Minibinder variants against biotin carboxyl carrier protein

The starting design was an 85-residue helical minibinder, modelled against the biotin carboxyl carrier protein of acetyl-CoA carboxylase from the PVC group of bacteria. Every structure and effect reported here came from computational prediction, and none was measured.

Target sequence: MKKNDLSVFEIEKDGFRLKLQKDPATQSAAATSPAGSSPSQTETTISETAPSTPQSVESLLLREIVSPMVGTFYRSGSPDGPPFVDVGKTVTEDTVVCIIEAMKVMNEIKAETGGVIAEVVAENGKPVQFGQVLFRVR

Starting design: GFYLYDVEQAIRAVEFFMKRYGYESYIIERNLSRLRELLAMYSDSSKDEFKDSLRNIRRELRKSKIKPAEYPINYLENLIKLMQQ

Predicted complex (target, then binder):
């Protein structure tokens, strides 16, 4: 049977799976193989539907500040400066929450929503993609 | 060259903006298609054609008056500058 490997490798469903991982999780619908779940996720995330994630439920109810561009995420405007925001900080729509550096240009990213920062999701100094969650706001 | 990756990212930035904020423009879609054609048929002489399409998209994004349009606009501006050096 030669389908062992070949039929498995299809595809880069990368753009497709990002929604399945985040919200629906269970719809068995078109998810032929939620390849996004094949990674080291065998461990626990799957059983998360069970009991253990009160924070995950709260996170699903929070608003998200997402990256509008690809680049490198920074929490402050300078290496020595304090972060723009941290958990517990109140923000408004025009509050700068981070920098995304692209093509050597620093872009100040605004919250676009009001509320209190509940979680800093992205990691300082790491690359981020379009639509990647940077912060959650309650 | 190296600006080809940046053009691909610019296309993604514009598409992300249009989808997220519901902005539609036939002019932008036509120029995005032209950029994809130019990427597929790479040639060093295409640089001016890339810049022309990027400028057309930037002009249309400025017409949107949507604050987050500044992000793809800034990306396009920086890319155009990179292609002029």
């Amino acid at each position: 049977m030669k389908k062992n490997d070949l039929s498995v490798f299809e595809i880069e469903k990368d753009g497709f799976r990002l929604k399945l991982q985040k919200d629906p999780a269970t719809q068995s619908a078109a998810a032929t193989s939620p390849a996004g779940s094949s990674p080291s996720q065998t461990e626990t995330t799957i059983s998360e539907t069970a009991p253990s994630t009160p924070q995950s439920v709260e996170s699903l109810l929070l608003r998200e500040i997402v990256s509008p561009m690809v680049g490198t995420f920074y929490r402050s405007g300078s290496p020595d400066g304090p972060p723009f925001v941290d958990v517990g900080k109140t923000v408004t729509e025009d509050t700068v929450v981070c920098i995304i550096e692209a093509m050597k240009v620093m872009n100040e990213i605004k919250a676009e929503t009001g509320g209190v920062i509940a979680e800093v999701v992205a990691e300082n100094g790491k690359p981020v993609q379009f639509g990647q969650v940077l912060f959650r706001v309650r | 060259g190296f600006y080809l990756y940046d053009v691909e990212q610019a296309i993604r930035a514009v598409e992300f903006f249009m989808k997220r904020y519901g902005y539609e423009s036939y002019i932008i879609e036509r120029n995005l298609s032209r950029l994809r054609e130019l990427l597929a048929m790479y040639s060093d002489s295409s640089k001016d054609e890339f810049k022309d399409s990027l400028r057309n998209i930037r002009r249309e994004l400025r017409k949107s008056k949507i604050k987050p349009a500044e992000y793809p606009i800034n990306y396009l501006e920086n890319l155009i500058k990179l292609m002029q050096q």

The binder sat on a patch of target loops and strands, using helices 1 and 4. On helix 1, R12, A13 and F16 lay against target F130, F16 also reached target P68 and G131, and Y21 hydrogen-bonded to target E112. On helix 4, K67 formed a salt bridge with target D94. Binder Y71 rested on target P68, M69 and I109 and hydrogen-bonded to the backbone of E108 and K110. Binder Y75, N78 and L79 gathered around target M103, with Y75 also meeting A102 and N78 meeting V105. All mutations were in the binder, and each variant was made from the working design, the best one up to that point.

1. With P68R in place, the binder was predicted to bind worse. This helix 4 proline had only grazed target E112. Arginine could in principle pair with that glutamate, but no reliable pose emerged, so contacts could not explain the loss.

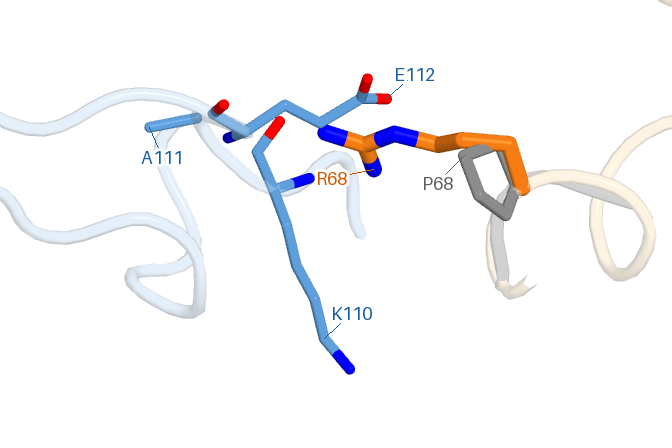
P68R overlaid on the earlier pose near target K110, A111 and E112, with the old side chain gray, the new one orange and target residues blue. Dashes in these pictures mark polar contacts in a single prediction; the text counts only contacts that most of the models share.

2. Under R20M, the modelled interface became weaker. The helix 1 arginine had made slight contact with target V66 and E112, and the methionine variant could not be placed with confidence. Losing a positive charge near the glutamate may have mattered.

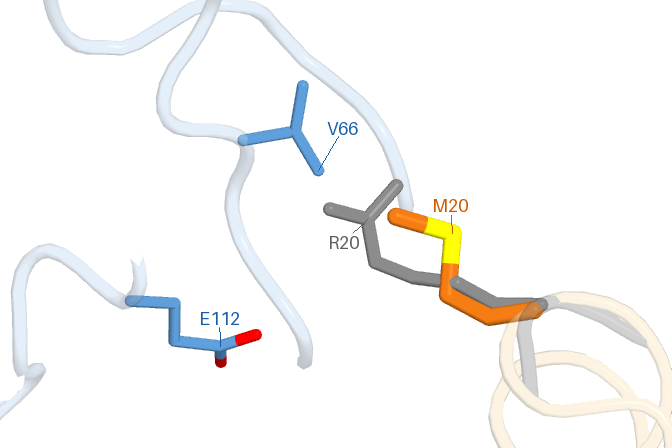
R20M overlaid on the earlier pose beside target V66 and E112.

3. The variant with R20L and L79W was predicted to have much lower affinity. It removed the arginine near target E112 and put a bulky ring where helix 4 leucine had met target M103. The pose was uncertain, and the two effects could not be separated.

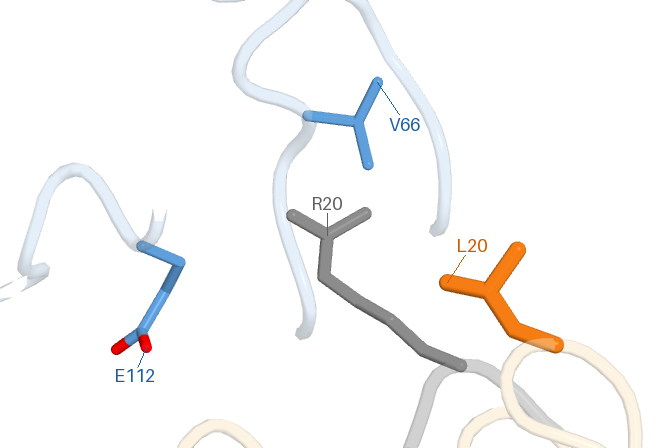
R20L with target V66 and E112.

4. The binder bearing Q9E was expected to engage the target about as tightly as the working design. Glutamate, like glutamine, only brushed target V70 and F130 from helix 1, while binder Y75 gained contact with target M69. The new charge seemed tolerated at this loosely engaged position, and the starting design was kept.

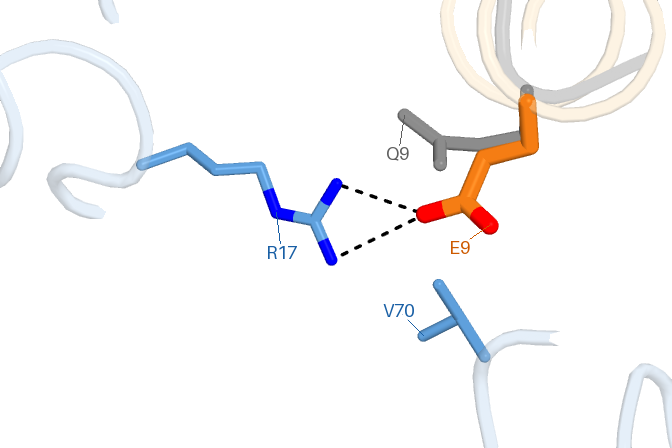
Q9E near target R17 and V70, with the old binder overlaid on the new pose.

5. P68Q produced looser predicted binding than the working design. As with arginine, no dependable pose was found. Since the proline hardly touched target E112, its value may have lain in restraining the binder's backbone.

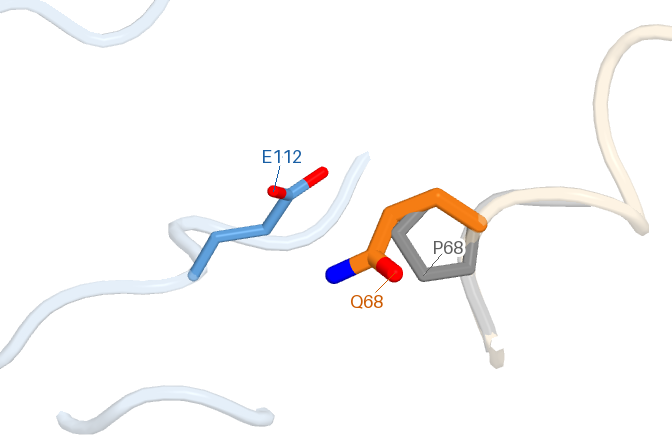
P68Q overlaid on the earlier pose beside target E112.

6. With F16L and Y71K in place, the binder was predicted to bind far worse, and its placement was unresolved. F16 had covered target P68, F130 and G131, while Y71 had combined nonpolar packing with hydrogen bonds to the target backbone. A smaller leucine and a charged lysine probably could not replace those rings, though neither was tested alone.

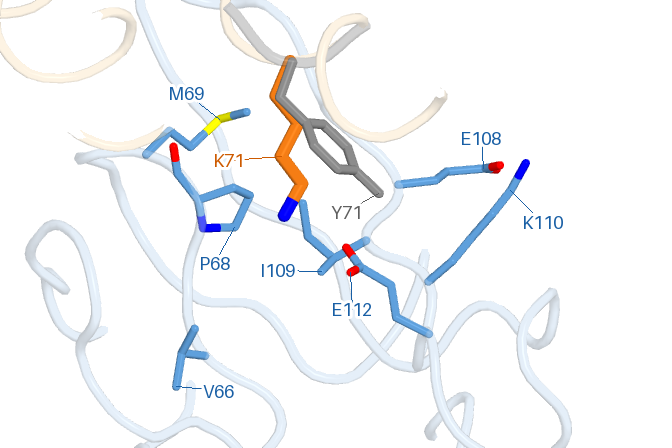
Y71K overlaid on the earlier pose among target P68, M69, E108, I109 and K110.

7. Under A13G and L79R, the modelled interface became much weaker, with no trustworthy pose. Glycine removed the methyl group that had met target F130, and arginine brought charge to a position that had rested on nonpolar target M103. Either could have contributed.

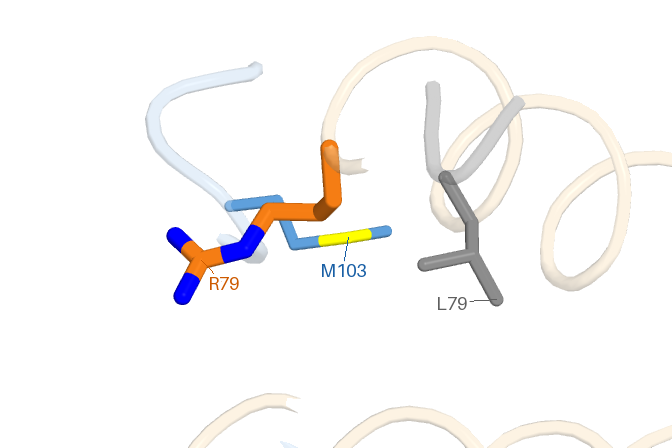
L79R overlaid on the earlier pose beside target M103.

8. The variant with Q9Y and N78F was predicted to preserve affinity, roughly speaking. Y9 settled on target V70, which glutamine had only skimmed, while F78 kept the asparagine's contact with target V105 but lost M103. The pose moved, and binder R20 came against target V66. Gains and losses may have cancelled, and neither mutation was carried forward.

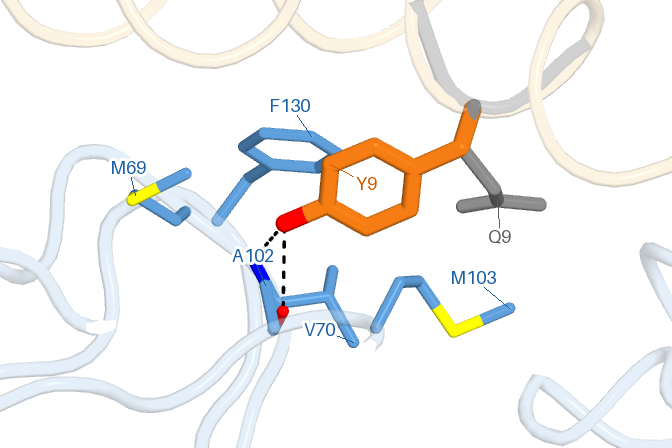
Q9Y near target V70, M103 and F130, with the old binder overlaid on the new pose.

9. The binder bearing D6Y and A13G was expected to engage the target far more tightly than the working design. On helix 1, Y6 lay against target M103, which aspartate had scarcely reached, while G13 drew away from target F130. Binder Y75 took over from Y71 at target M69. An aromatic ring suits methionine better than a carboxylate does, making Y6 a plausible cause, but no variant isolated it. Both mutations entered the working design.

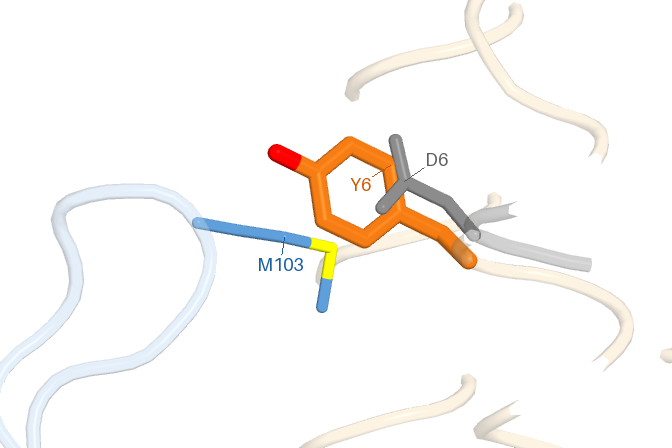
D6Y with target M103.

10. K67H produced much looser predicted binding than the new working design. The shorter, mostly neutral histidine gave up the salt bridge to target D94 and hydrogen-bonded to target E112 instead. The binder shifted, Y21 lost its bond to E112, and a salt bridge that the working design made from E70 to target K110 broke. The lysine had apparently helped hold this polar region in register.

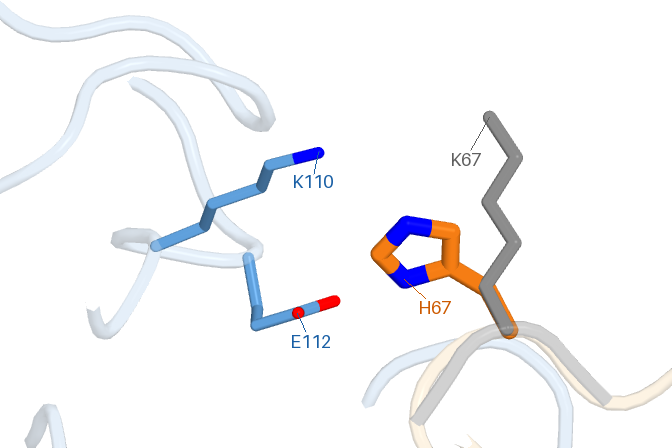
K67H near target K110 and E112, with the old binder overlaid on the new pose.

11. With N78F in place, the binder was predicted to bind far worse. Phenylalanine kept the contact with target V105 and added M103, and binder Y5 reached target L20. However, binder L79 and L82 lost M103, and E70 lost target K110. The ring may have displaced its neighbors, a cost not evident overall in variant 8, which had a different background and also carried Q9Y.

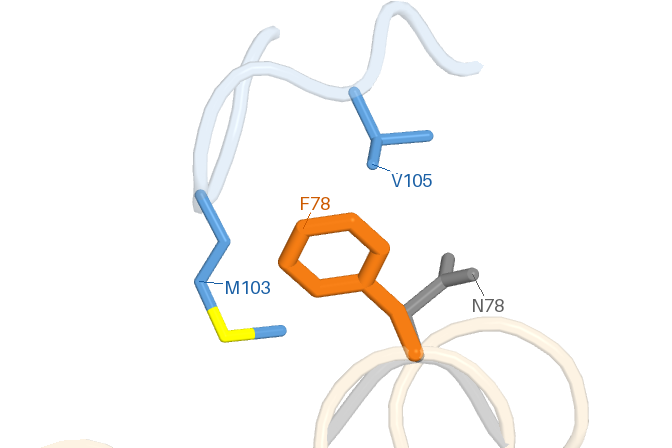
N78F near target M103 and V105, with the old binder overlaid on the new pose.

12. Under Q9A and P68N, the modelled interface became much weaker. Alanine lost the faint contact with target V70. Asparagine lay against target E112, as proline did in the working design, and added a hydrogen bond, but the binder moved and K67 parted from target D94. This fitted a structural role for the proline, although Q9A could have shared responsibility.

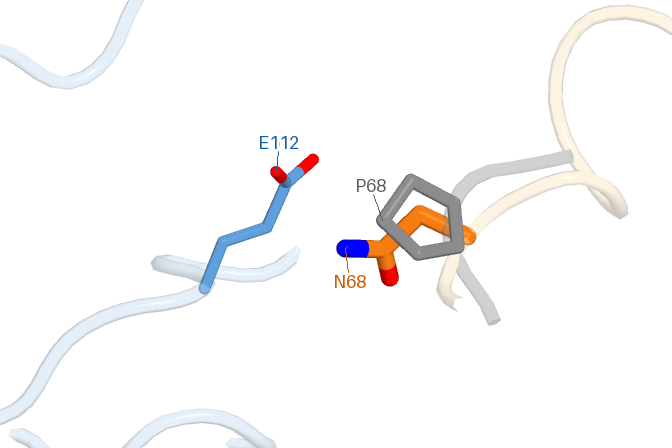
P68N beside target E112, with the old binder overlaid on the new pose.

13. The variant with Q9N and Y21R was predicted to have much lower affinity. N9 made closer contact with target V70, and R21 replaced the tyrosine's hydrogen bond to target E112 with a salt bridge. Meanwhile binder K67 and E70 lost their pairings with target D94 and K110. Those losses probably outweighed the gains, but could not be assigned to either mutation.

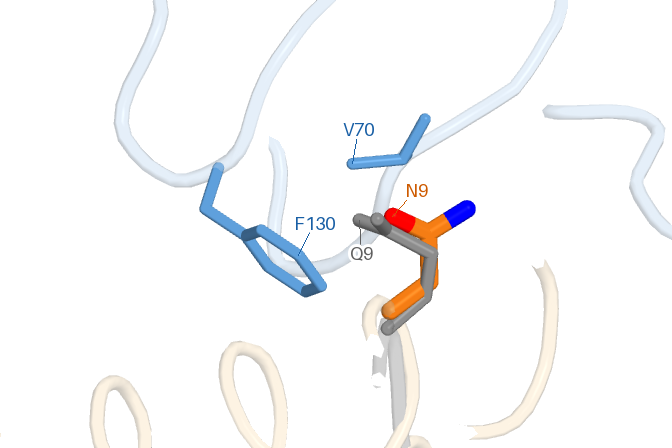
Q9N with target V70 and F130.

14. The binder bearing L79W was expected to engage the target far less tightly than the working design. Leucine had fitted against target M103, whereas tryptophan yielded no credible pose, perhaps because it was too bulky. This suggested that L79W could have been enough to cause the loss in variant 3.

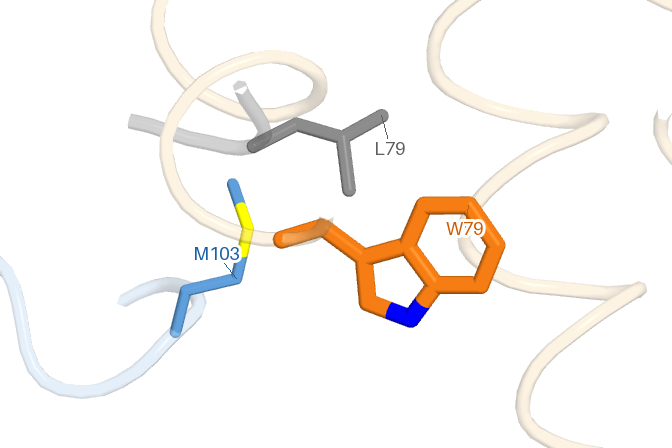
L79W overlaid on the earlier pose beside target M103.

15. F16M with E70Q produced much looser predicted binding. Methionine retained target P68 and F130 but missed G131. Neutral Q70, on helix 4, lost the salt bridge to target K110 and found no lasting partner. Binder Q9 moved onto F130, apparently without compensating, and the share of each mutation remained unknown.

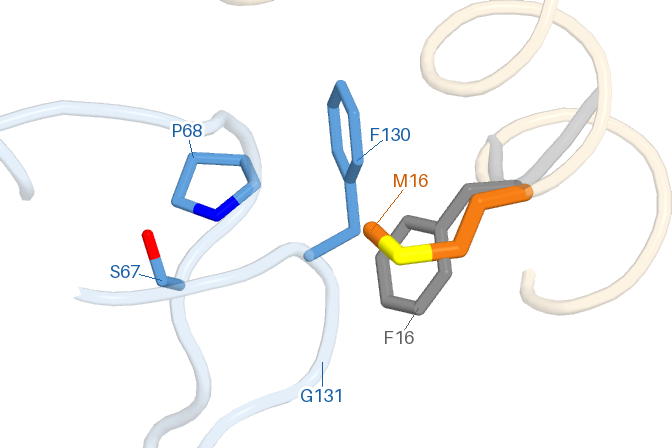
F16M near target P68, F130 and G131, with the old binder overlaid on the new pose.

16. With R20W in place, the binder was predicted to bind far worse. Tryptophan pressed on target V66, which arginine had only grazed, but binder E70 lost target K110. Like methionine and leucine here, it removed a positive charge near target E112, which may have mattered more than the added packing.

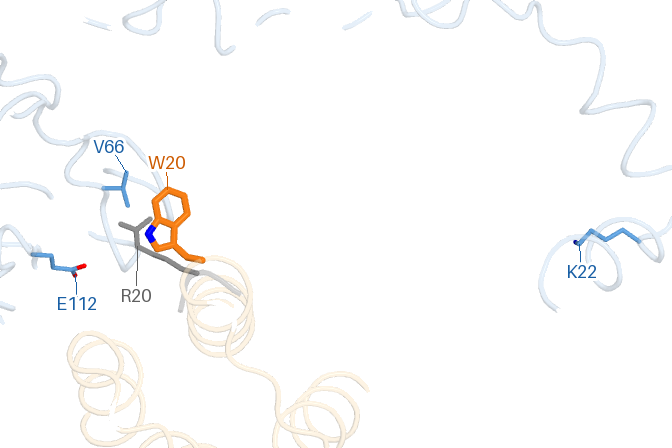
R20W with target K22, V66 and E112.

17. Under K67R, the modelled interface became weaker. Arginine kept the salt bridge to target D94, added one to E112 and hydrogen-bonded to the E93 backbone, but came close to positively charged target K110. The pose shifted, binder Y21 and E70 lost their polar partners, and Y71 replaced Y75 at target M69. Keeping the charge seemed to soften the loss relative to histidine, without reproducing the lysine's fit.

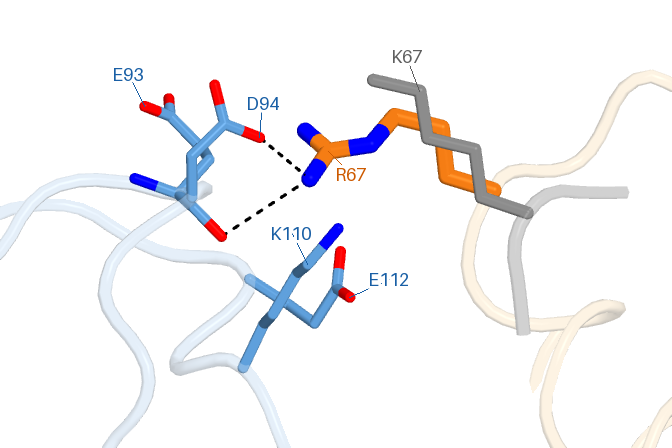
K67R with target E93, D94, K110 and E112.

18. Variant Q9L was predicted to enhance affinity. Leucine rested on target V70, where glutamine had made only glancing contact, although binder Y75 lost target M69 and L82 lost M103. A compact nonpolar side chain plausibly suited the valine. Tyrosine and asparagine had also reached V70 without an overall gain, but each had come with a second mutation. Q9L was carried forward.

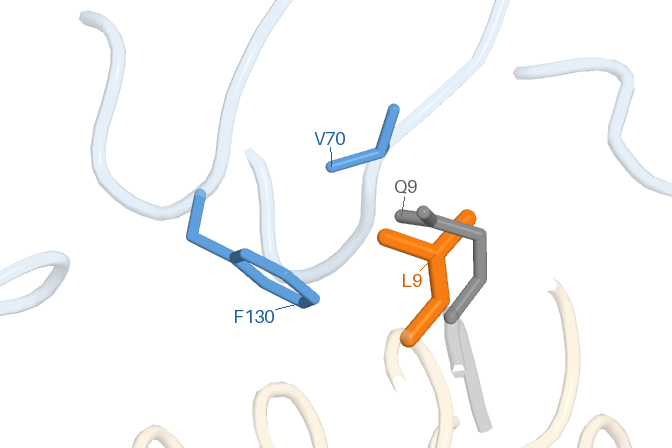
Q9L with target V70 and F130.

The best design overall was variant 18, carrying D6Y, Q9L and A13G, all on helix 1. It had a confidently modelled interface and was predicted to bind far better than the start.

Final design: GFYLYYVELAIRGVEFFMKRYGYESYIIERNLSRLRELLAMYSDSSKDEFKDSLRNIRRELRKSKIKPAEYPINYLENLIKLMQQ

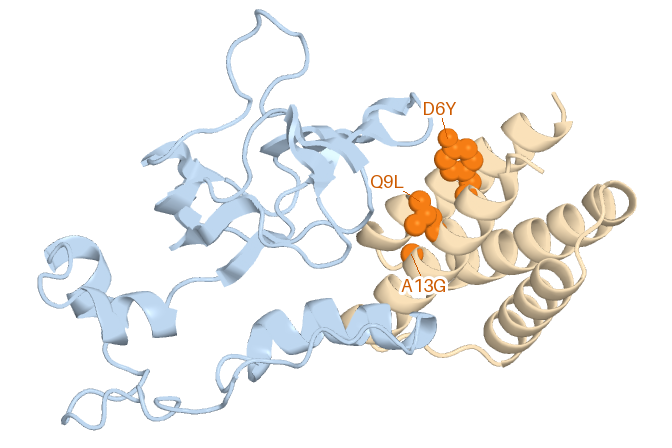
The final complex, with the target pale blue, the binder pale orange and side chains that differ from the start shown as orange spheres.

Against this target, the predictions favored well-fitted nonpolar coverage of the loop residues. Binder Y6, Y75 and L79 surrounded target M103, L9 covered V70, and R12 and F16 lay on F130. Binder F16 and Y71 both met target P68, with Y71 also contacting I109 and the K110 backbone. The favored choices were aromatic rings at binder positions 6, 16, 71 and 75, leucine at 9 and 79, and the modest asparagine at 78 beside target V105. Support for the rings came only from contacts and paired mutations, and the gain with Y6 was never separated from G13.

The predictions also favored preserving the polar arrangement of binder K67 with target D94, E70 with target K110, and Y21 with target E112, along with binder P68 and R20 nearby. They argued against larger side chains at binder positions 78 and 79, nonpolar replacements at 20, and new polar contacts to target E112 that came at the expense of the existing salt bridges.